Designing a minibinder against a bacterial hemagglutinin

The target is a hemagglutinin from Gammaproteobacteria, possibly a single domain of it. Its binding site spans strands, nearby loops and a helical stretch, and mixes hydrophobic side chains with charged ones, mostly basic.

Target sequence: MWVHNADCCGNHISSIVKQDELLLREARKLSQQESQGINQMMEQIKKGNENPGIGTGVYHGITEFRHRNGGRIYARKTANGWEVLGYSGKGNQAKVWTRLKELYGR

Starting binder, 85 residues: MEKEIIGNFEAPGIDITYATEPLKNGKLRLKIISLAVFKGDKNIFSKANPEGEEKEVNSLEEAKEYLLKEAKRKYKKYLEKLKKQ

The predicted pose of the binder on its target:
């Protein structure tokens, strides 16, 4: 799921996932159900909800938004909203986190 | 060279993202990244813990036991705080 937009009434969301082959490959593994959950969370994040799912974590400057069905959005906070760095399910969470720490960890 | 591994712990109504780091003494350093308590699709209580709280455990099994205990303890403490309001 790729989101590039500015919204008049909510958070700006951008994405740089296309810049890394491993992150792209892992995002393509999302099931339809996981993608639907991620889309639902994206709608809430645009409205300013910083806990759009069952829980939100921050680690090494990277925020993980978690849906009950296993979908995860990884993002970093910006002045106007969020920049999406990647996506995963539960099964590939570790691989995606490892790569995100290498690329964006603080 | 030590590798940090990020994992997920689930129990009824509880979802935790955690990290473990193997230590030279054979133990694991455990960190809670995010703790959530939920009912259905609704978050009831959550807490991010990006700094400060670490635990050394002897195994992943002990880590998971600690995570469950800690989730229940933090949630109970949250509920007690709400009652005082």
């Amino acid at each position: 799921m790729w989101v590039h937009n500015a919204d008049c009434c909510g958070n700006h969301i951008s994405s740089i996932v296309k810049q890394d082959e491993l992150l792209l490959r892992e995002a393509r593994k999302l099931s339809q159900q996981e993608s639907q959950g991620i889309n639902q969370m994206m709608e809430q994040i645009k409205k300013g909800n910083e806990n759009p799912g069952i829980g939100t974590g921050v680690y090494h400057g990277i925020t993980e938004f978690r849906h009950r069905n296993g979908g995860r959005i990884y993002a970093r906070k910006t002045a106007n909203g969020w920049e999406v760095l990647g996506y995963s399910g539960k099964g590939n969470q570790a691989k995606v986190w490892t790569r995100l720490k290498e690329l964006y960890g603080r | 060279m030590e590798k940090e591994i990020i994992g997920n712990f689930e129990a009824p109504g509880i979802d935790i993202t955690y990290a473990t780091e193997p230590l030279k003494n054979g133990k694991l350093r455990l960190k809670i990244i995010s703790l959530a308590v939920f009912k259905g699709d609704k978050n009831i209580f959550s807490k991010a813990n990006p700094e400060g709280e670490e635990k050394e455990v002897n195994s992943l099994e002990e880590a998971k036991e600690y995570l469950l205990k800690e989730a229940k303890r933090k949630y109970k403490k949250y509920l007690e705080k709400l009652k005082k309001q």

At the start, binder I6, A19 and I33 lie against target Y59, and binder E4, E10 and D15 form salt bridges with target K101, K90 and R66, respectively. Each candidate mutates the parent, meaning the best binder so far. All structures and binding outcomes here come from computation, not measurement.

1. Might the D15W, I33L, F38W candidate bind the target more poorly? Yes, poorer binding is expected. In the parent, D15 pairs with target R66, I33 rests on target Y59, and F38 meets target I54 and R68. The candidate has no reliable pose, so its contacts are unknown, but trading a salt bridge for bulk is a plausible cost.

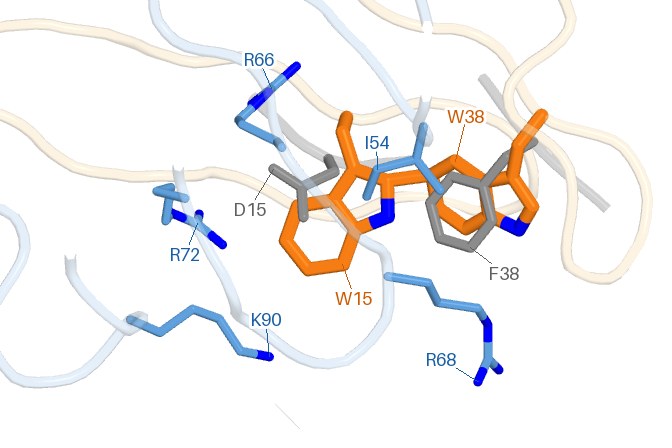
D15W and F38W overlaid on the parent's pose near target I54, R66 and R68, with old side chains gray, new ones orange and target residues blue. These views use one predicted model apiece and draw its polar contacts as dashes; the text counts only contacts that most of the models share.

2. If we introduce D15S, K31Q and I33F, should we expect the binder to improve? No, expect a decline. Serine lacks the charge that D15 offers target R66, and phenylalanine may fit against target Y59 less well than I33 does. Binder K31 only grazes that tyrosine. These reasons are tentative, since the candidate cannot be placed with confidence.

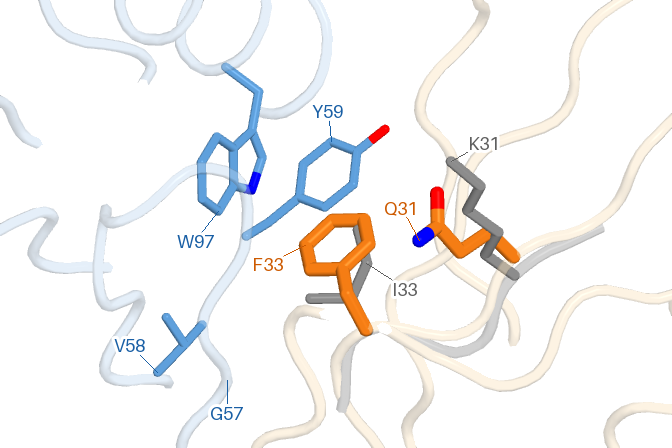
I33F and K31Q near target G57, V58, Y59 and W97.

3. Do F38L and I44F together tend to improve or spoil binding? They are predicted to improve it, and this candidate becomes the parent. Binder L38 keeps the contact with target I54 but gives up target R68, while position 44 makes no steady contact before or after. Binder F45 replaces binder N43 against target I54, binder T17 settles against target E64, and binder G40 loses its hydrogen bond to target R68. The loop may cover the hydrophobic isoleucine better, though neither mutation can be credited alone.

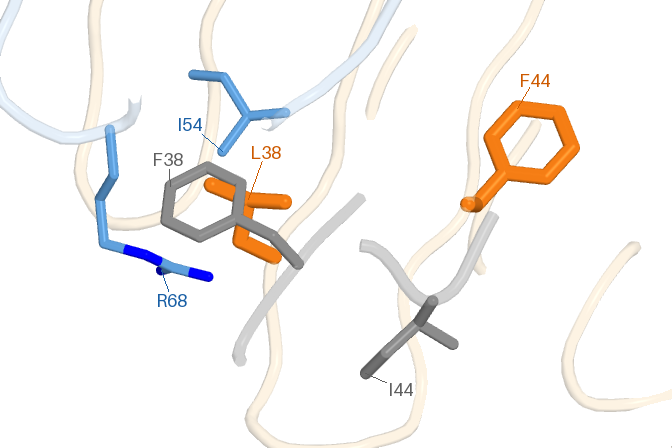
F38L and I44F near target I54 and R68.

4. Were the binder to carry I33Y and S34A, how would it fare against the parent? Likely far worse, with no dependable pose. Binder I33 fits against target G57 and Y59, where tyrosine may be too large. Alanine also removes the hydroxyl through which binder S34 hydrogen-bonds to target R66.

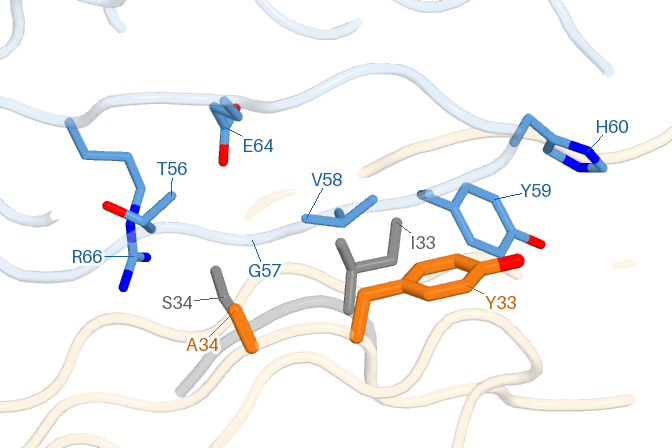
I33Y and S34A overlaid on the parent's pose near target G57, Y59 and R66.

5. True or false: would I6V, N8H and T17L boost affinity? False; predicted affinity falls sharply, and the binder's placement becomes uncertain. Leucine cannot make the side-chain hydrogen bonds that T17 forms with target E64 and Q93. Valine offers target Y59 and W97 less surface than I6 does. Binder N8 makes only glancing contacts, so it is a less obvious suspect.

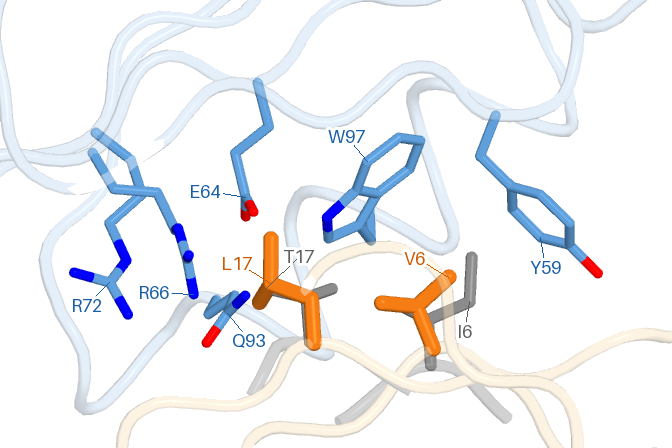
T17L and I6V overlaid on the parent's pose near target Y59, E64, Q93 and W97.

6. What is the net effect on binding of I6V, T17R and L35Y? A large loss is predicted, with no trustworthy pose. Again binder I6 is shortened and T17 is replaced. Arginine could in principle pair with target E64, but it is long and brings positive charge near target R66. Tyrosine adds bulk where binder L35 only brushes that same target arginine.

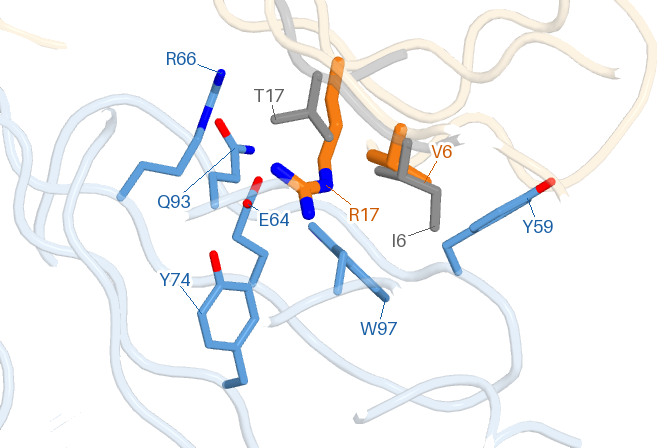
T17R and I6V overlaid on the parent's pose near target Y59, E64, R66 and W97.

7. Might the N8F, L35A, L38E candidate bind more poorly? Yes, much poorer binding is expected, and its contacts cannot be established. Glutamate puts a charge where binder L38 covers hydrophobic target I54. Phenylalanine may suit the polar surroundings of binder N8 (target R66, R72 and Q93) badly. The share due to L35A cannot be separated out.

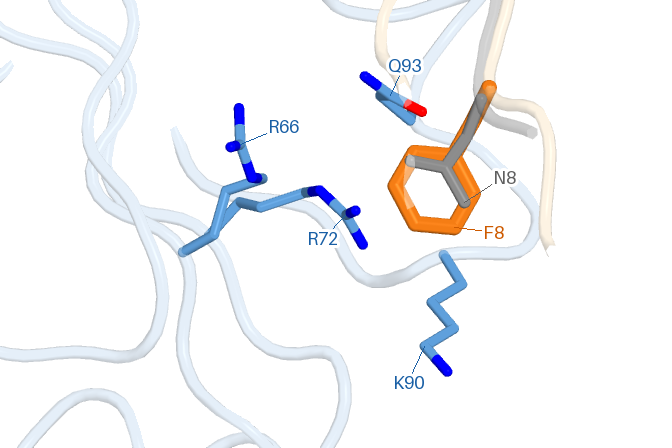
N8F near target R66, R72, K90 and Q93.

8. If we introduce I6W, I33F and L38Y, should we expect an improvement? No, expect a steep decline. In the parent, the two isoleucines flank target Y59 and the leucine lies on target I54. All become larger aromatics, which may overfill these contacts, although there is no firm pose to confirm it.

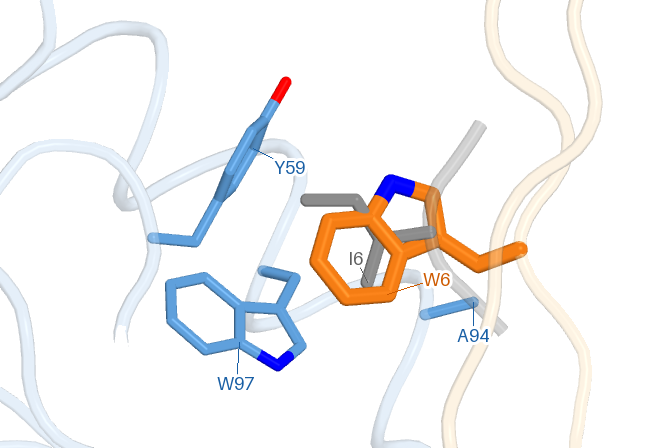
I6W near target Y59, A94 and W97.

9. Does D41E tend to improve or spoil binding? It is predicted to improve it, and is carried forward. Binder D41 has no steady target contact, whereas E41 forms a backbone hydrogen bond with target R68. Binder G40 regains its own bond to that arginine, while binder F45 leaves target I54. Since the new bonds involve backbone, the gain may reflect a shift in the loop.

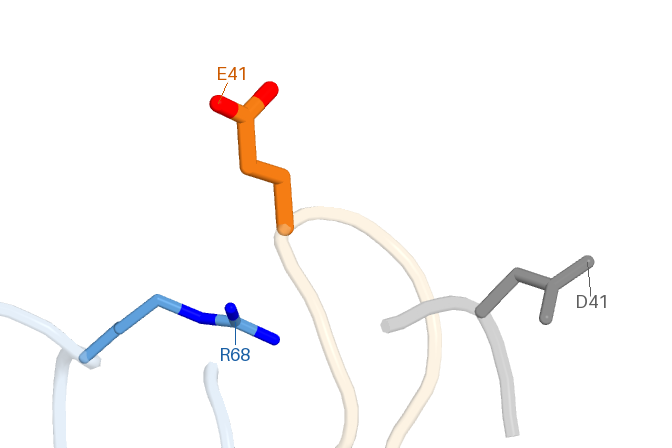
D41E near target R68, with the old binder laid onto the new pose.

10. Were the binder to carry L35A alone, how would it fare against the new parent? Likely far worse. Binder L35 only skims target R66, and A35 skims target I54 and R66, so the contacts do not explain the drop. The leucine may support the binder's own structure in this particular parent.

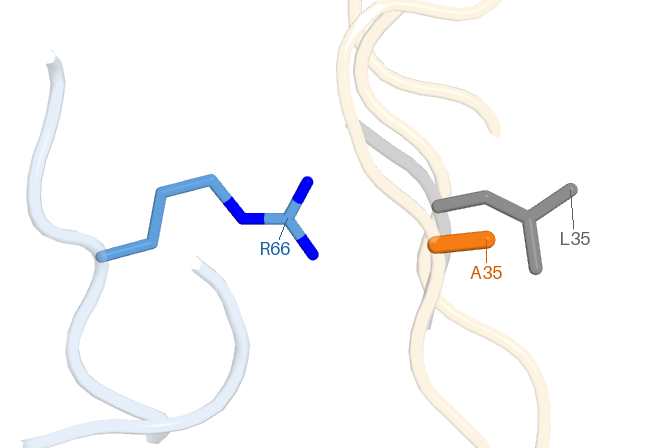
L35A near target R66.

11. True or false: would I6D, E41T and A48T boost affinity? False; computed affinity drops steeply, and no clear pose emerges. Aspartate places a charge where binder I6 nestles against target Y59 and W97, and burying a charge is usually costly. The bond from binder E41 to target R68 may suffer too, while binder A48 has only a faint contact with target G57 to lose.

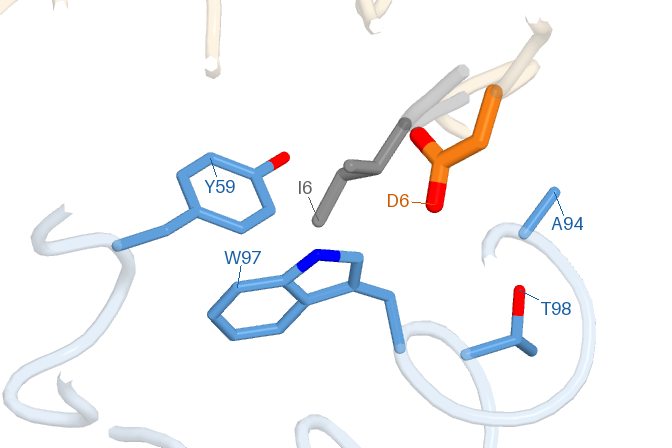
I6D near target Y59, A94, W97 and T98.

12. What is the net effect of E4N, E10D and L38F? A predicted loss in binding. Binder E4 hydrogen-bonds to target Y59 and H60 and forms a salt bridge with target K101, but N4 scarcely reaches this patch. Binder D10 keeps the salt bridge to target K90 without the packing, and binder K31 slips off target Y59. Binder F38 adds contact with target R68, apparently too little to compensate.

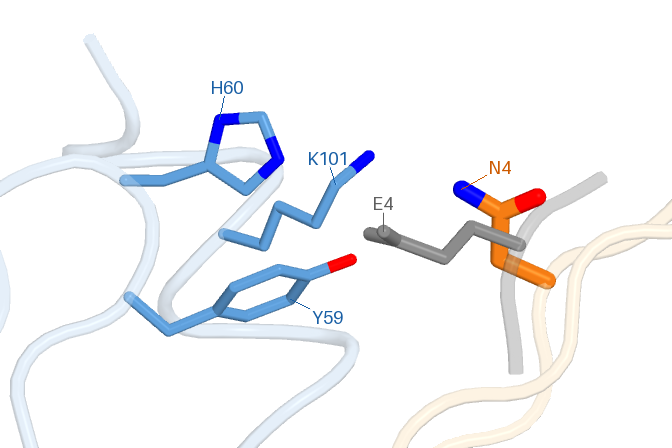
E4N near target Y59, H60 and K101.

13. Might the K3R, K42H, F44R candidate bind more poorly? Yes, weaker binding is expected. In this parent F44 lies against target I54. Arginine loses that contact, and binder A36 loses its contact there too, so reduced hydrophobic cover is a possible cause. Binder R3 just grazes target T98 and E102, and position 42 remains without a steady contact.

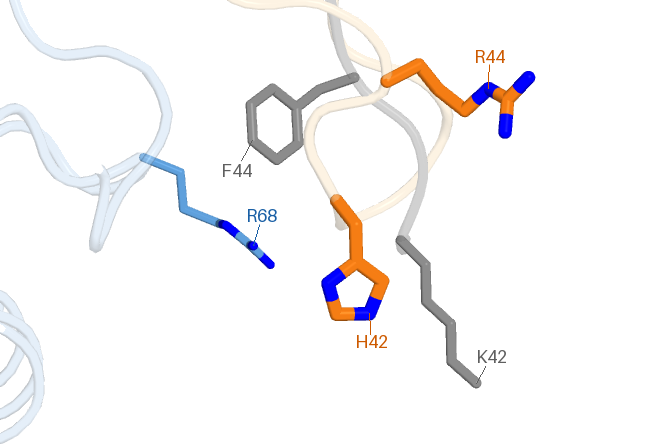
F44R and K42H near target R68, with the old binder laid onto the new pose.

14. If we introduce K31H, A36S and F44P, should we expect the binder to improve? No, expect no meaningful change, so the parent stays. Binder H31 still rests on target Y59, and S36 adds hydrogen bonds to target R66 and the backbone of target I54. However, binder P44 gives up the packing on target I54, and binder G40 loses its bond to target R68. Gains and losses may cancel.

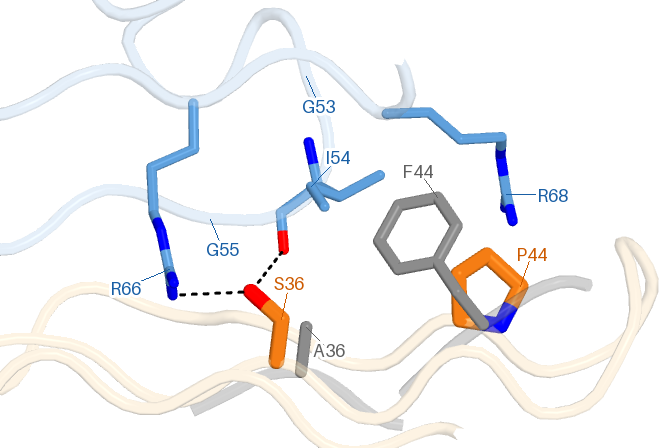
A36S and F44P near target I54, R66 and R68.

15. Does K47P tend to improve or spoil binding? It is predicted to spoil it badly, leaving no credible pose. Binder K47 has no steady target contact, so the effect is probably indirect. Proline restricts the backbone and removes an amide hydrogen, which could distort the loop that meets target I54.

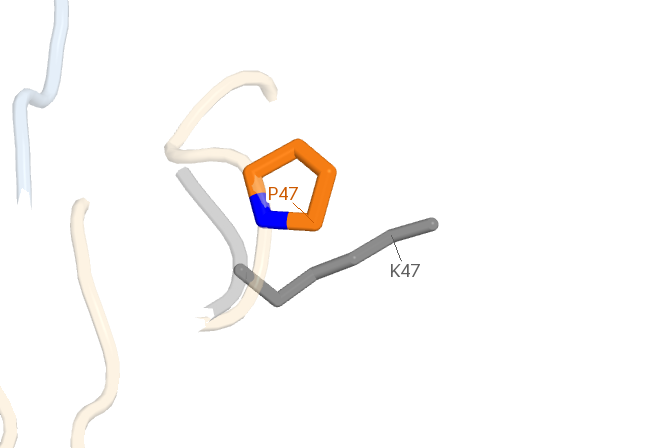
K47P overlaid on the parent's pose, with no target residue close enough to draw.

16. Were the binder to carry E4D and L35I, how would it fare against the parent? Likely worse. Binder D4 retains the salt bridge with target K101 but loses the hydrogen bonds to target Y59 and H60, suggesting that reach matters as well as charge. Position 35 still only brushes target R66. Elsewhere, binder T17 trades target Q93 for target R66, binder E21 gains target Y59, and binder D15 loses a salt bridge with target R72.

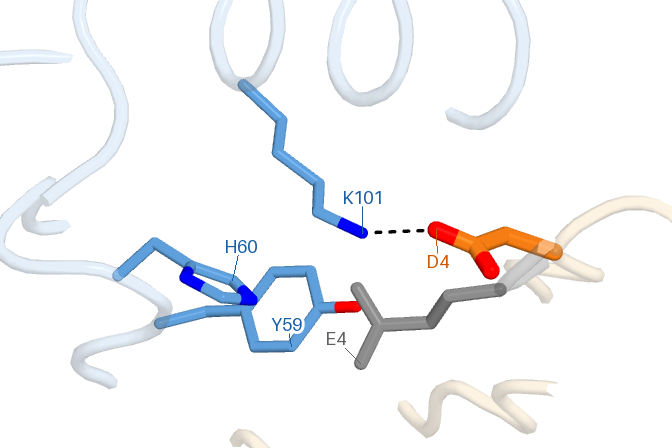
E4D near target Y59, H60 and K101.

17. True or false: would G7D, L35A and K69R boost affinity? True; predicted affinity rises greatly, and all three pass into the new parent. Binder G7 hardly touches target Q93, whereas D7 sits against target A94. Binder A35 makes only light contacts, and position 69 has no steady ones. Binder F45 returns to target I54 as binder G40 releases target R68. L35A alone is strongly unfavorable in candidate 10, so its companions appear to outweigh or alter its effect. The new D7 contact may contribute, but no candidate isolates it.

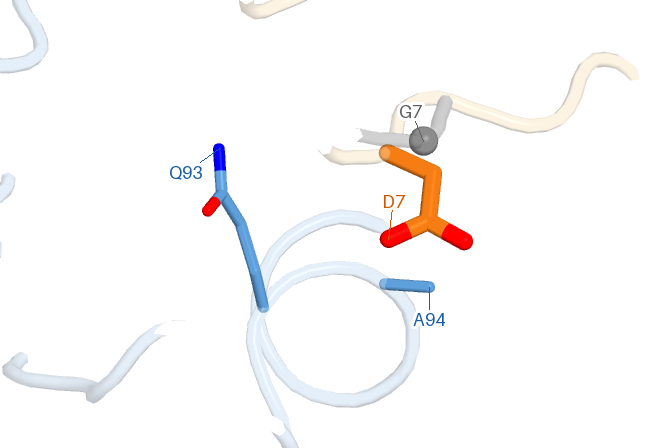
G7D near target Q93 and A94.

18. What is the net effect of E4I, I6L and A19I? A large predicted loss in binding, with the pose unresolved. All three parent residues touch target Y59. Isoleucine cannot supply the hydrogen bonds or salt bridge of binder E4, while a reshaped side chain at position 6 and a larger one at 19 may crowd the tyrosine.

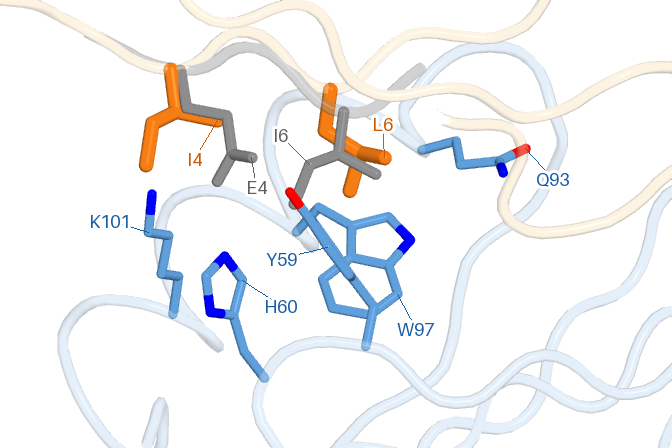
I6L and E4I overlaid on the parent's pose near target Y59, H60, W97 and K101.

The best design overall is candidate 17, which carries G7D, L35A, F38L, D41E, I44F and K69R. It is predicted to bind far better than the starting binder, and its interface is modelled with confidence.

Final sequence: MEKEIIDNFEAPGIDITYATEPLKNGKLRLKIISAAVLKGEKNFFSKANPEGEEKEVNSLEEAKEYLLREAKRKYKKYLEKLKKQ

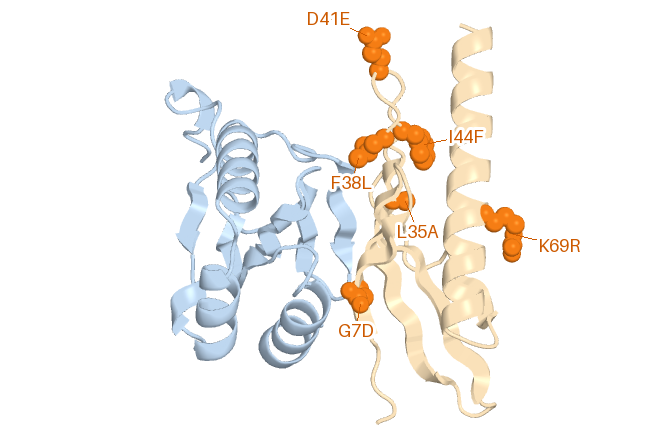
The whole final complex, with the target pale blue, the binder pale orange and side chains that differ from the start as orange spheres.

What does this target want from a binder? Around target Y59 and W97, the predictions favor compact aliphatic side chains: binder I6, A19 and I33, with K31 alongside. They favor glutamate at binder position 4, long enough to reach target Y59, H60 and K101. The basic patch of target R66, R72 and K90 is met by acidic binder E10 and D15. Small hydroxyl side chains suit the polar contacts, with binder T17 bonding to target E64 and Q93, and binder S34 to target R66. Target I54 takes hydrophobic cover from binder A36, L38 and F45, and binder D7 extends the interface to target A94.

The predictions disfavor designs with aromatics at binder positions 6 or 33, acids at 6 or 38, larger residues at 17, loss of the acid at 15, replacement of E4, or proline at 47. Most of these mutations appear only in combinations, so the individual lessons are inferences. Context matters as well: alanine at 35 is favored here only together with G7D and K69R.